# Designing an antibody against a DUF7674 domain-containing protein

This site on a DUF7674 domain-containing protein from Hyphomicrobiales posed a mixed chemical problem. Its largely helical surface placed acidic and polar side chains, which are costly to strip of water, among aromatic and aliphatic ones, which favor burial. An antibody Fv had to accommodate both.

Target sequence: MITRSDMILLLIAADPSLEPQWRLFQEEWADDPEPPLYIALGGLAHHVAGKLERGDTDLMPAIFAVVERWLADGDPYVQNAAAAGFLEGLQNHALNSAVELSSFHQWLGPMSLRAWNSLDAAWGQGLDNPS

Starting design: VH: QVQLTESGPGLVAPSQSLSITCTVSGFSLSTSRIHWVRQPPGKGLEWLVVIFEDGGAAYNSALKSRLSISKDNSKSQVFLKMNSLQTDDTAMYYCARLIAMKYWGQGTTLTVSS VL: DIELTQSPATLSVTPGDSVSLSCRASQSIGFSLHWYQQKSHESPRLLIKYAKFSMSGIPSRFSGSGSGTDFTLSINSVETEDFGMYFCQQSYDNPYTFGGGTKLEIK

Predicted structure:
């Protein structure tokens, strides 16, 4: 079972270019005993969507394999942060840019696609943070 | 103890150039980013630029042609330069640390007047 | 650039009143919205980061809420020391931008 302590490390292993943003989150939240990982994941999603805009997609399969693992093997915190932080962060970026929402579909596994579609259906209500 | 202190010339004539320095202590510039923000008298806050940990920068697009930023990690100093000063560049200039800017210097006043 | 619209521009209240300050973003910024207090002749003070997370040492009467485009700073039972300017700031994308501010003043 994937817990909040392992969640981000799995993503950095898939794409090491994410590590600088993770270190900045840790510094910004150093005084907080339980930093809200969905905030970190929203920022990391913004970075990943930026890579798509630049055509830097070589690591997308590895990144989205981690997202699928989070949803399949994560505890309730990890599953919620994967959806409300990372997947919703990608949707936010696409809605504010030229990136089509469908651009990510080729990498979404079954669990990820279900969560993605559930977020689309609920976008008018929003997903609250998982705190 | 995290501290940031701005220093600059105070009074500058129009069309001249500004150089102001942010001196920091209590953290390393090699692992932290520094923002510059200005505030004209009686007005709101305007973000100018950030210098990243690796020395890269991102600028306010409206001012980009007149701004440059650099740093010296060993001296714990960040340098802001602004060319072609105009009277509407009169403001308090602050440096600040972190993305949500928890740490601010006391500011340094720049007056652009003939 | 992401515009932040703060309203109202001025709030005139009596100590003890509860108030809400609004910040609206021109596009969704998730939770990347921060609130600052600025008193005369002082540097801004970070009150709330990421919409709802109070900084250490901030009185509990201050709270933040919202996500996406609509954000609120609430002050329950305003005290005389709370009068001053309040700014919101986004860190979702460069250039970072500030709202125009709300002045909280004594009625």
């Amino acid at each position: 079972m994937i817990t909040r302590s392992d969640m981000i490390l799995l993503l950095i292993a898939a794409d090491p270019s994410l590590e600088p943003q993770w270190r900045l989150f840790q510094e910004e939240w150093a005084d907080d005993p339980e930093p809200p990982l969905y905030i970190a994941l929203g920022g990391l999603a913004h970075h990943v969507a930026g890579k798509l805009e630049r055509g830097d997609t070589d690591l997308m399969p590895a990144i989205f394999a981690v997202v699928e693992r989070w949803l399949a093997d994560g505890d309730p915190y990890v599953q919620n942060a994967a959806a409300a932080g990372f997947l919703e962060g990608l949707q936010n970026h696409a809605l504010n840019s030229a990136v089509e929402l469908s651009s990510f579909h080729q990498w979404l596994g079954p669990m990820s696609l279900r969560a993605w579609n559930s977020l689309d259906a609920a976008w008018g209500q929003g997903l609250d943070n998982p705190s | 103890q995290v501290q940031l202190t701005e220093s600059g010339p105070g009074l500058v004539a129009p069309s001249q150039s500004l150089s102001i320095t942010c001196t920091v202590s209590g953290f390393s510039l090699s692992t932290s980013r520094i923002h510059w923000v200005r505030q004209p008298p009686g007005k709101g806050l305007e973000w100018l630029v950030v210098i990243f940990e690796d020395g890269g920068a991102a600028y306010n697009s409206a001012l980009k042609s007149r701004l440059s930023i650099s740093k010296d990690n060993s001296k714990s100093q960040v340098f802001l330069k602004m060319n072609s000063l105009q009277t509407d560049d009169t403001a308090m200039y602050y440096c600040a640390r972190l993305i949500a800017m928890k740490y601010w210097g006391q500011g340094t006043t720049l007056t652009v007047s003939s | 650039d992401i515009e932040l619209t703060q309203s109202p521009a001025t709030l005139s209240v009596t100590p003890g009143d509860s108030v809400s300050l609004s910040c609206r973003a021109s596009q969704s910024i998730g939770f990347s919205l921060h609130w600052y207090q600025q008193k005369s002749h002082e540097s801004p003070r970070l009150l709330i980061k990421y919409a709802k997370f109070s900084m250490s040492g901030i009185p509990s009467r201050f709270s933040g809420s919202g996500s996406g485009t609509d954000f609120t700073l609430s002050i329950n039972s305003v005290e005389t020391e709370d009068f001053g300017m309040y700014f919101c700031q986004q860190s979702y994308d460069n250039p970072y931008t500030f709202g125009g501010g709300t002045k909280l003043e004594i009625k």

All structures and binding outcomes described here came from computation, and none was measured. Antibody residues are marked HC (heavy chain) or LC (light chain) and numbered sequentially along each chain; unmarked residues belong to the target.

## Mutant 1

Mutating LC Tyr50 to Lys in CDR-L2 was predicted to be severely damaging. The tyrosine had hydrogen-bonded to target Glu28 and rested against Glu28, Trp29 and Ile39. Lysine could in principle pair with the acid, but the mutant gave no reliable pose, suggesting that charge could not replace the ring's broad surface.

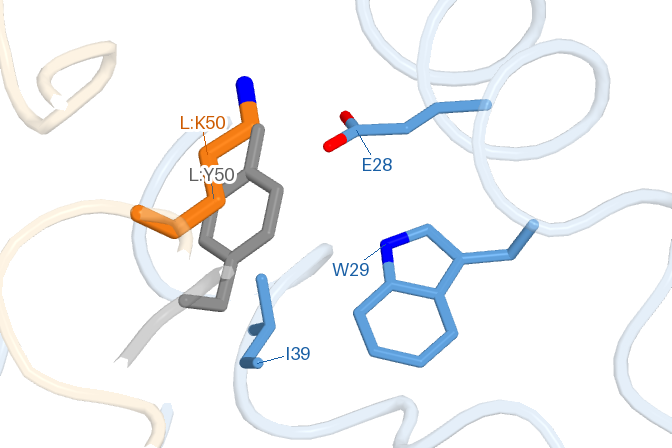
LC Tyr50 (gray) to Lys (orange), with target Glu28, Trp29 and Ile39 in blue. These views use one predicted model apiece and draw its polar contacts as dashes; the text counts only contacts that most of the models share.

## Mutant 2

Together, HC Leu98 to His in CDR-H3 and LC Phe31 to Gln in CDR-L1 were predicted to weaken binding. Histidine kept the leucine's contact with Glu27 and added Glu28, while glutamine kept Ile39 but lost Tyr38. Either mutation could have been responsible, and the starting design was retained.

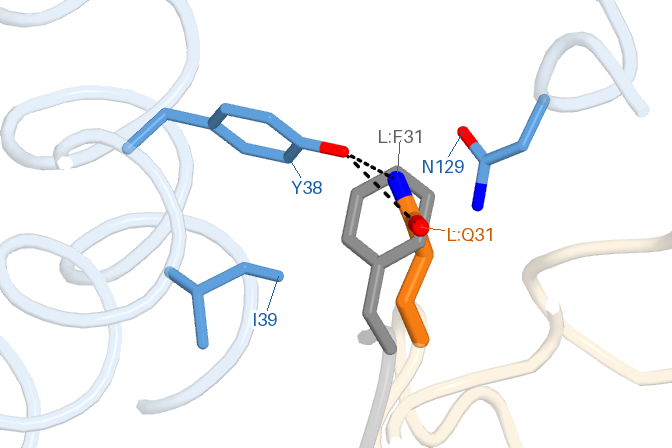
LC Phe31 to Gln, with target Tyr38, Ile39 and Asn129.

## Mutant 3

LC Ser28 to Leu in CDR-L1 was predicted to strengthen binding. Leucine gave up the serine's hydrogen bond to Asn92, kept the backbone bond to Asn96, and settled against Leu95 and Trp123. Covering this hydrophobic patch probably outweighed both the lost bond and a lost contact between HC Glu53 and Leu24. This became the best design so far.

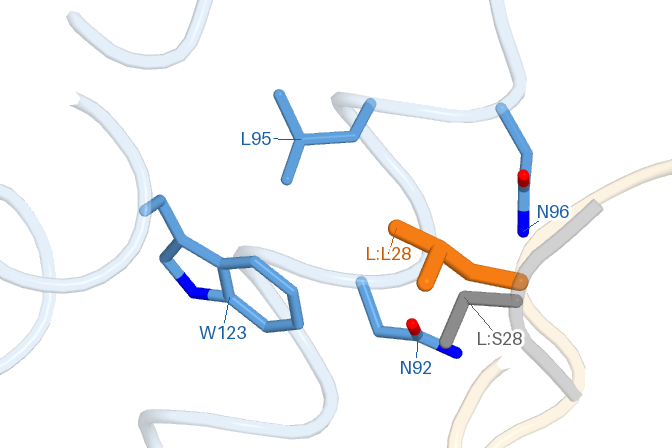
LC Ser28 to Leu, with target Asn92, Leu95, Asn96 and Trp123.

## Mutant 4

Combining HC Ala100 to Ser in CDR-H3 with LC Phe31 to Tyr was predicted to be advantageous. Serine added a side-chain hydrogen bond to Glu28 alongside the existing backbone bond, and tyrosine preserved the packing against Tyr38 and Ile39. Glu28 also gained a backbone hydrogen bond from HC Ile99 and a salt bridge with LC Lys49, while losing its bond to LC Tyr50.

Better pairing of this acid was a plausible cause, although neither mutation was tested alone. Both were carried forward.

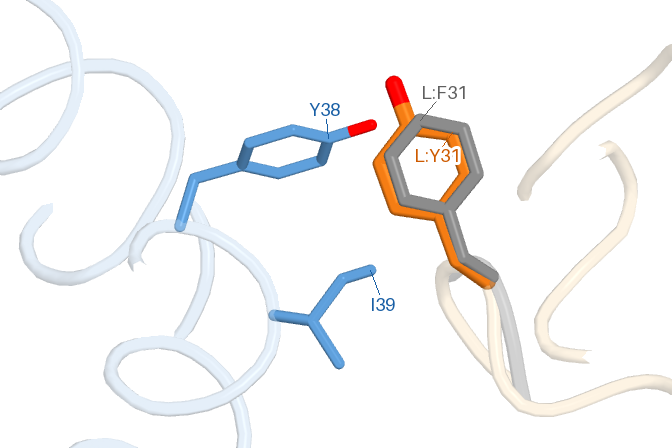
LC Phe31 to Tyr, with target Tyr38 and Ile39.

## Mutant 5

LC Lys49 to Arg in the framework, with LC Tyr92 to Glu in CDR-L3, was predicted to weaken binding greatly. Arginine still contacted Trp29 and the Glu28 backbone, but exchanged salt bridges with Glu28 and Asp32 for one with Asp31. The tyrosine had leaned on His46 and hydrogen-bonded to it and Asn92, whereas glutamate only grazed that region. Either disruption could have mattered.

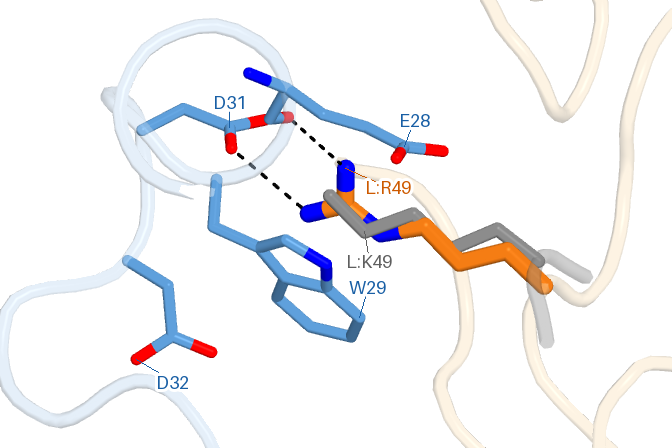
LC Lys49 to Arg, with target Glu28, Trp29, Asp31 and Asp32.

## Mutant 6

On its own, LC Leu28 to Phe was predicted to be highly damaging. The ring lay against Asn92 and lost the leucine's contacts with Leu95 and Trp123. Backbone bonds from HC Ile99 and HC Ser100 to Glu28 also disappeared. Hydrophobicity alone seemed insufficient, with the patch better suited to a branched side chain than a rigid ring.

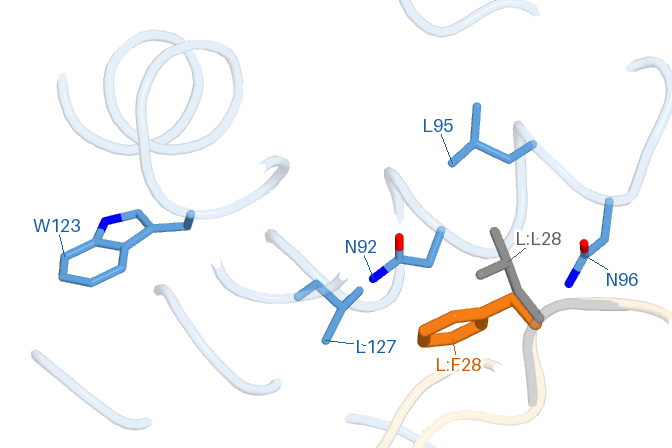
LC Leu28 to Phe, with target Asn92, Leu95, Asn96 and Trp123.

## Mutant 7

Reverting LC Leu28 to Ser while changing LC Lys52 to Ser in CDR-L2 was predicted to weaken binding sharply. LC Ser28 recovered its side-chain bond to Asn92 but let go of Leu95 and Trp123. Shortening LC Lys52 removed a hydrogen bond to Tyr38, and LC Lys49 lost its salt bridge with Glu28, so several losses may have contributed.

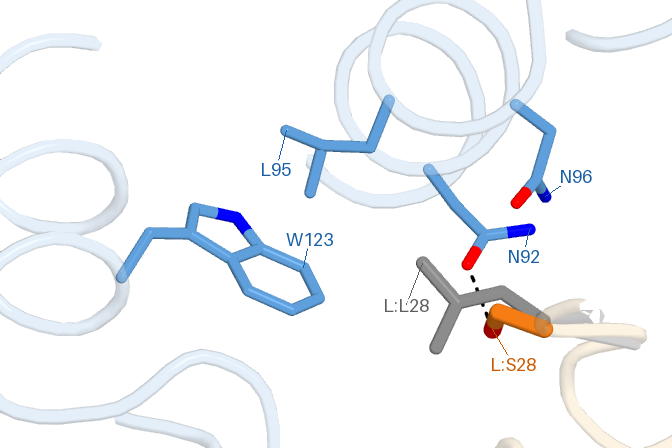
LC Leu28 to Ser, with target Asn92, Leu95, Asn96 and Trp123.

## Mutant 8

In CDR-L3, LC Tyr92 to Asn and LC Asp93 to Tyr were together predicted to be very damaging. Both original residues had hydrogen-bonded to His46. The short asparagine scarcely reached His46 or Asn92, and the new tyrosine lay against Asn96. Moving the ring along the loop apparently failed to replace the hold on His46.

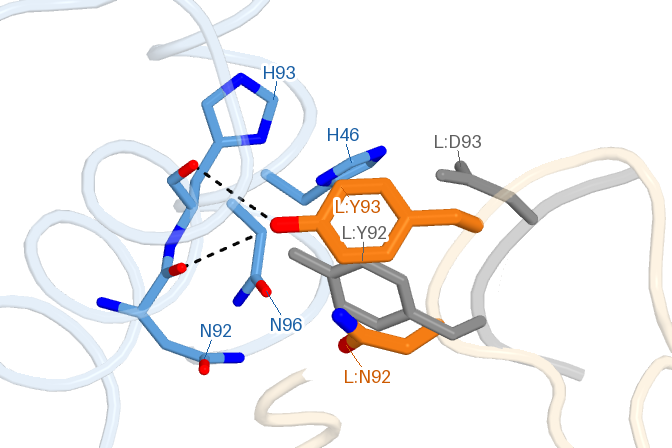
LC Tyr92 to Asn and LC Asp93 to Tyr, with target His46, Asn92, His93 and Asn96.

## Mutant 9

The CDR-L2 mutations LC Tyr50 to Val and LC Phe53 to Thr were predicted to weaken binding severely. Between them, the rings had covered Glu28, Trp29, Pro36, Tyr38 and Ile39. Two small, beta-branched residues probably could not span that surface, though the mutant's placement was too uncertain to assign contacts.

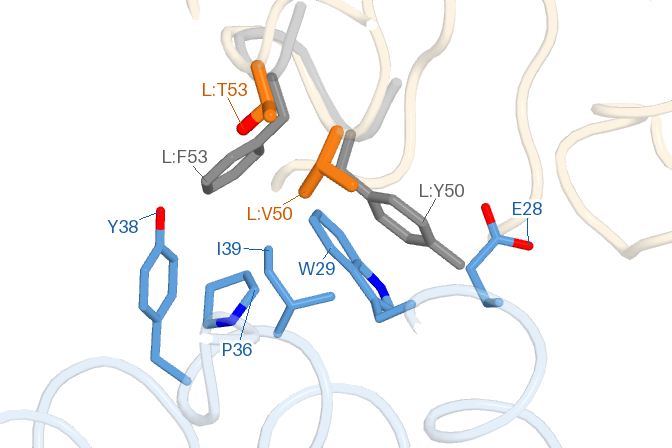
LC Tyr50 to Val and LC Phe53 to Thr, overlaid on the earlier design's pose, with target Glu28, Trp29, Pro36, Tyr38 and Ile39.

## Mutant 10

Pairing LC Leu28 to Ser with LC Gly30 to Leu in CDR-L1 was predicted to be damaging. The new leucine packed against Asn92, which glycine had only brushed, and LC Ser67 gained a bond to the Leu127 backbone. These additions seemingly could not offset losing the Leu95 and Trp123 contacts, along with hydrogen bonds to Glu28, Tyr38 and His46.

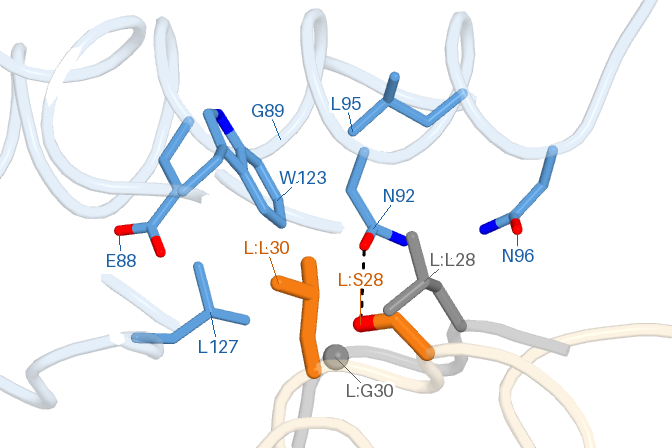
LC Leu28 to Ser and LC Gly30 to Leu, with target Asn92, Leu95, Asn96, Trp123 and Leu127.

## Mutant 11

LC Gln27 to Glu in CDR-L1, with LC Tyr50 to Leu, was predicted to weaken binding greatly. The glutamine had contacted Asn96, and the tyrosine Glu28, Trp29 and Ile39. No dependable pose emerged. Leucine may have been a poor substitute for the flat ring, although the added charge could also have contributed.

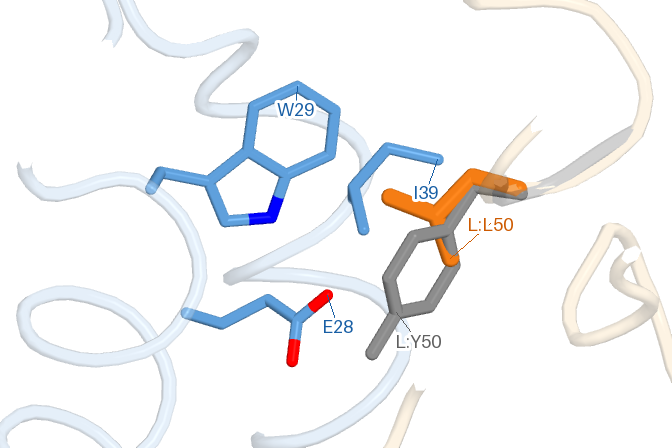
LC Tyr50 to Leu, overlaid on the earlier design's pose, with target Glu28, Trp29 and Ile39.

## Mutant 12

LC Gln27 to Leu, with LC Tyr31 to Asn, was predicted to strengthen binding. Leucine rested against Asn96 as glutamine had. Asparagine gave up the ring's packing against Tyr38 and Ile39, merely skimming Tyr38, which also lost its bond to LC Lys52.

These contacts did not explain the gain, but the result suggested that a ring at LC position 31 was dispensable. Both mutations entered the best design so far.

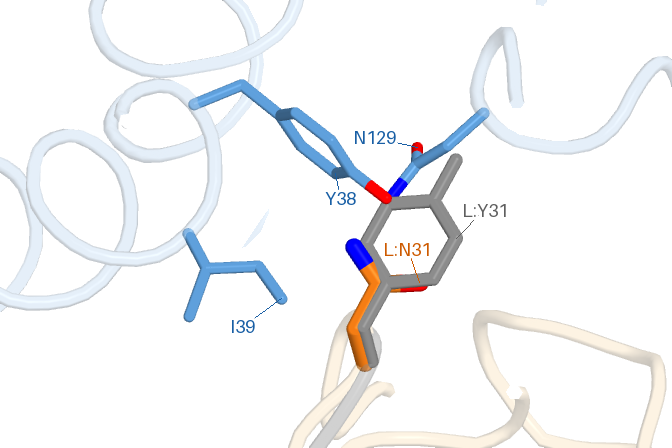
LC Tyr31 to Asn, with target Tyr38, Ile39 and Asn129.

## Mutant 13

Changing HC Leu98 to Phe and LC Tyr50 to Arg was predicted to be severely damaging. The leucine had lain against Glu27 and Glu28, and the tyrosine against Glu28, Trp29 and Ile39. Like every other mutant lacking LC Tyr50, this one could not be placed reliably, which implicated the lost ring without clearing the HC mutation.

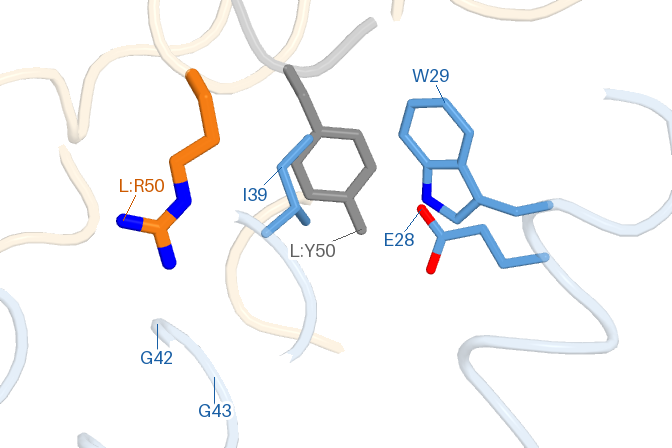
LC Tyr50 to Arg, with target Glu28, Trp29 and Ile39.

## Mutant 14

With HC Glu53 to Asp in CDR-H2 and LC Leu28 to Ser, binding was predicted to weaken sharply. The glutamate had by then regained its contact with Leu24; aspartate formed a salt bridge with Arg23 instead. Serine again bonded to Asn92 at the expense of Leu95 and Trp123. Trading packing for polar contacts appeared unfavorable here.

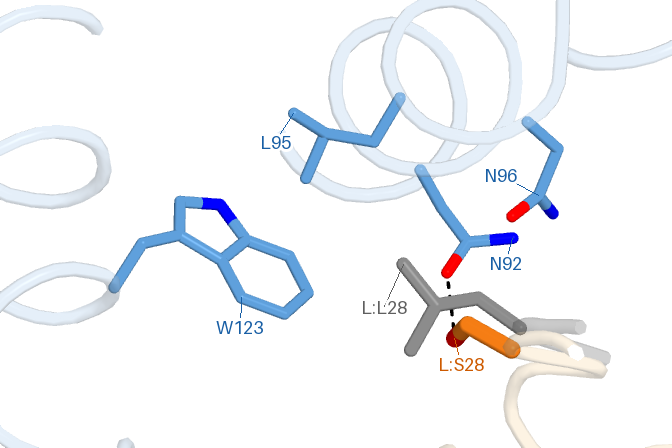
LC Leu28 to Ser, with target Asn92, Leu95, Asn96 and Trp123.

## Mutant 15

HC Thr31 to Gly in CDR-H1, combined with LC Leu28 to Ser, was predicted to be highly damaging. Threonine and glycine both made only marginal contact with Glu27. The lost packing against Leu95 and Trp123 was the likelier cause, although HC Ser100 also lost its backbone bond to Glu28 and glycine may have loosened its loop.

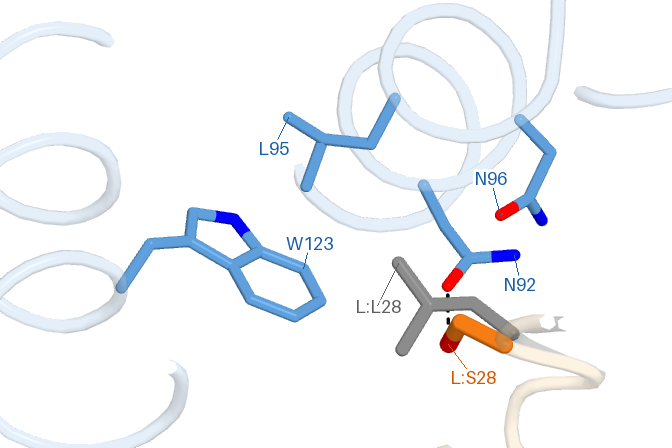
LC Leu28 to Ser, with target Asn92, Leu95, Asn96 and Trp123.

## What the target wanted from a binder

Mutant 12 was the best overall and was predicted to bind far better than the starting design. It carried HC Ala100 to Ser, LC Gln27 to Leu, LC Ser28 to Leu and, by way of tyrosine, LC Phe31 to Asn.

Final design: VH: QVQLTESGPGLVAPSQSLSITCTVSGFSLSTSRIHWVRQPPGKGLEWLVVIFEDGGAAYNSALKSRLSISKDNSKSQVFLKMNSLQTDDTAMYYCARLISMKYWGQGTTLTVSS VL: DIELTQSPATLSVTPGDSVSLSCRASLLIGNSLHWYQQKSHESPRLLIKYAKFSMSGIPSRFSGSGSGTDFTLSINSVETEDFGMYFCQQSYDNPYTFGGGTKLEIK

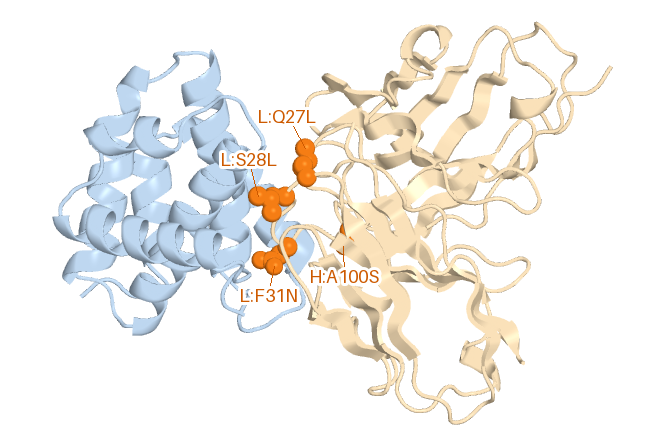
The final complex, with the target pale blue, the antibody pale orange and side chains that differ from the start as orange spheres.

The predictions most clearly favored leucine at LC position 28, against Leu95 and Trp123, and tyrosine at LC position 50, across Glu28, Trp29 and Ile39. Paired mutations gave less direct support to the ring of LC Phe53 over Trp29 and Pro36, and to LC Tyr92 and LC Asp93 as hydrogen-bonding partners for His46.

Along the acidic stretch, the favored design supplied donors and positive charges: HC Ser32 and HC Arg97 for Glu27, HC Ser100 and the HC Ile99 backbone for Glu28, LC Lys49 for the Glu28 backbone, and HC Lys102 for Asp31. LC Leu27 and LC Asn31 were favored as a pair, for unclear reasons.

The predictions argued against replacing LC Tyr50, placing serine or phenylalanine at LC position 28, stripping His46 of its partners, or giving up well-fitted packing for an extra polar contact.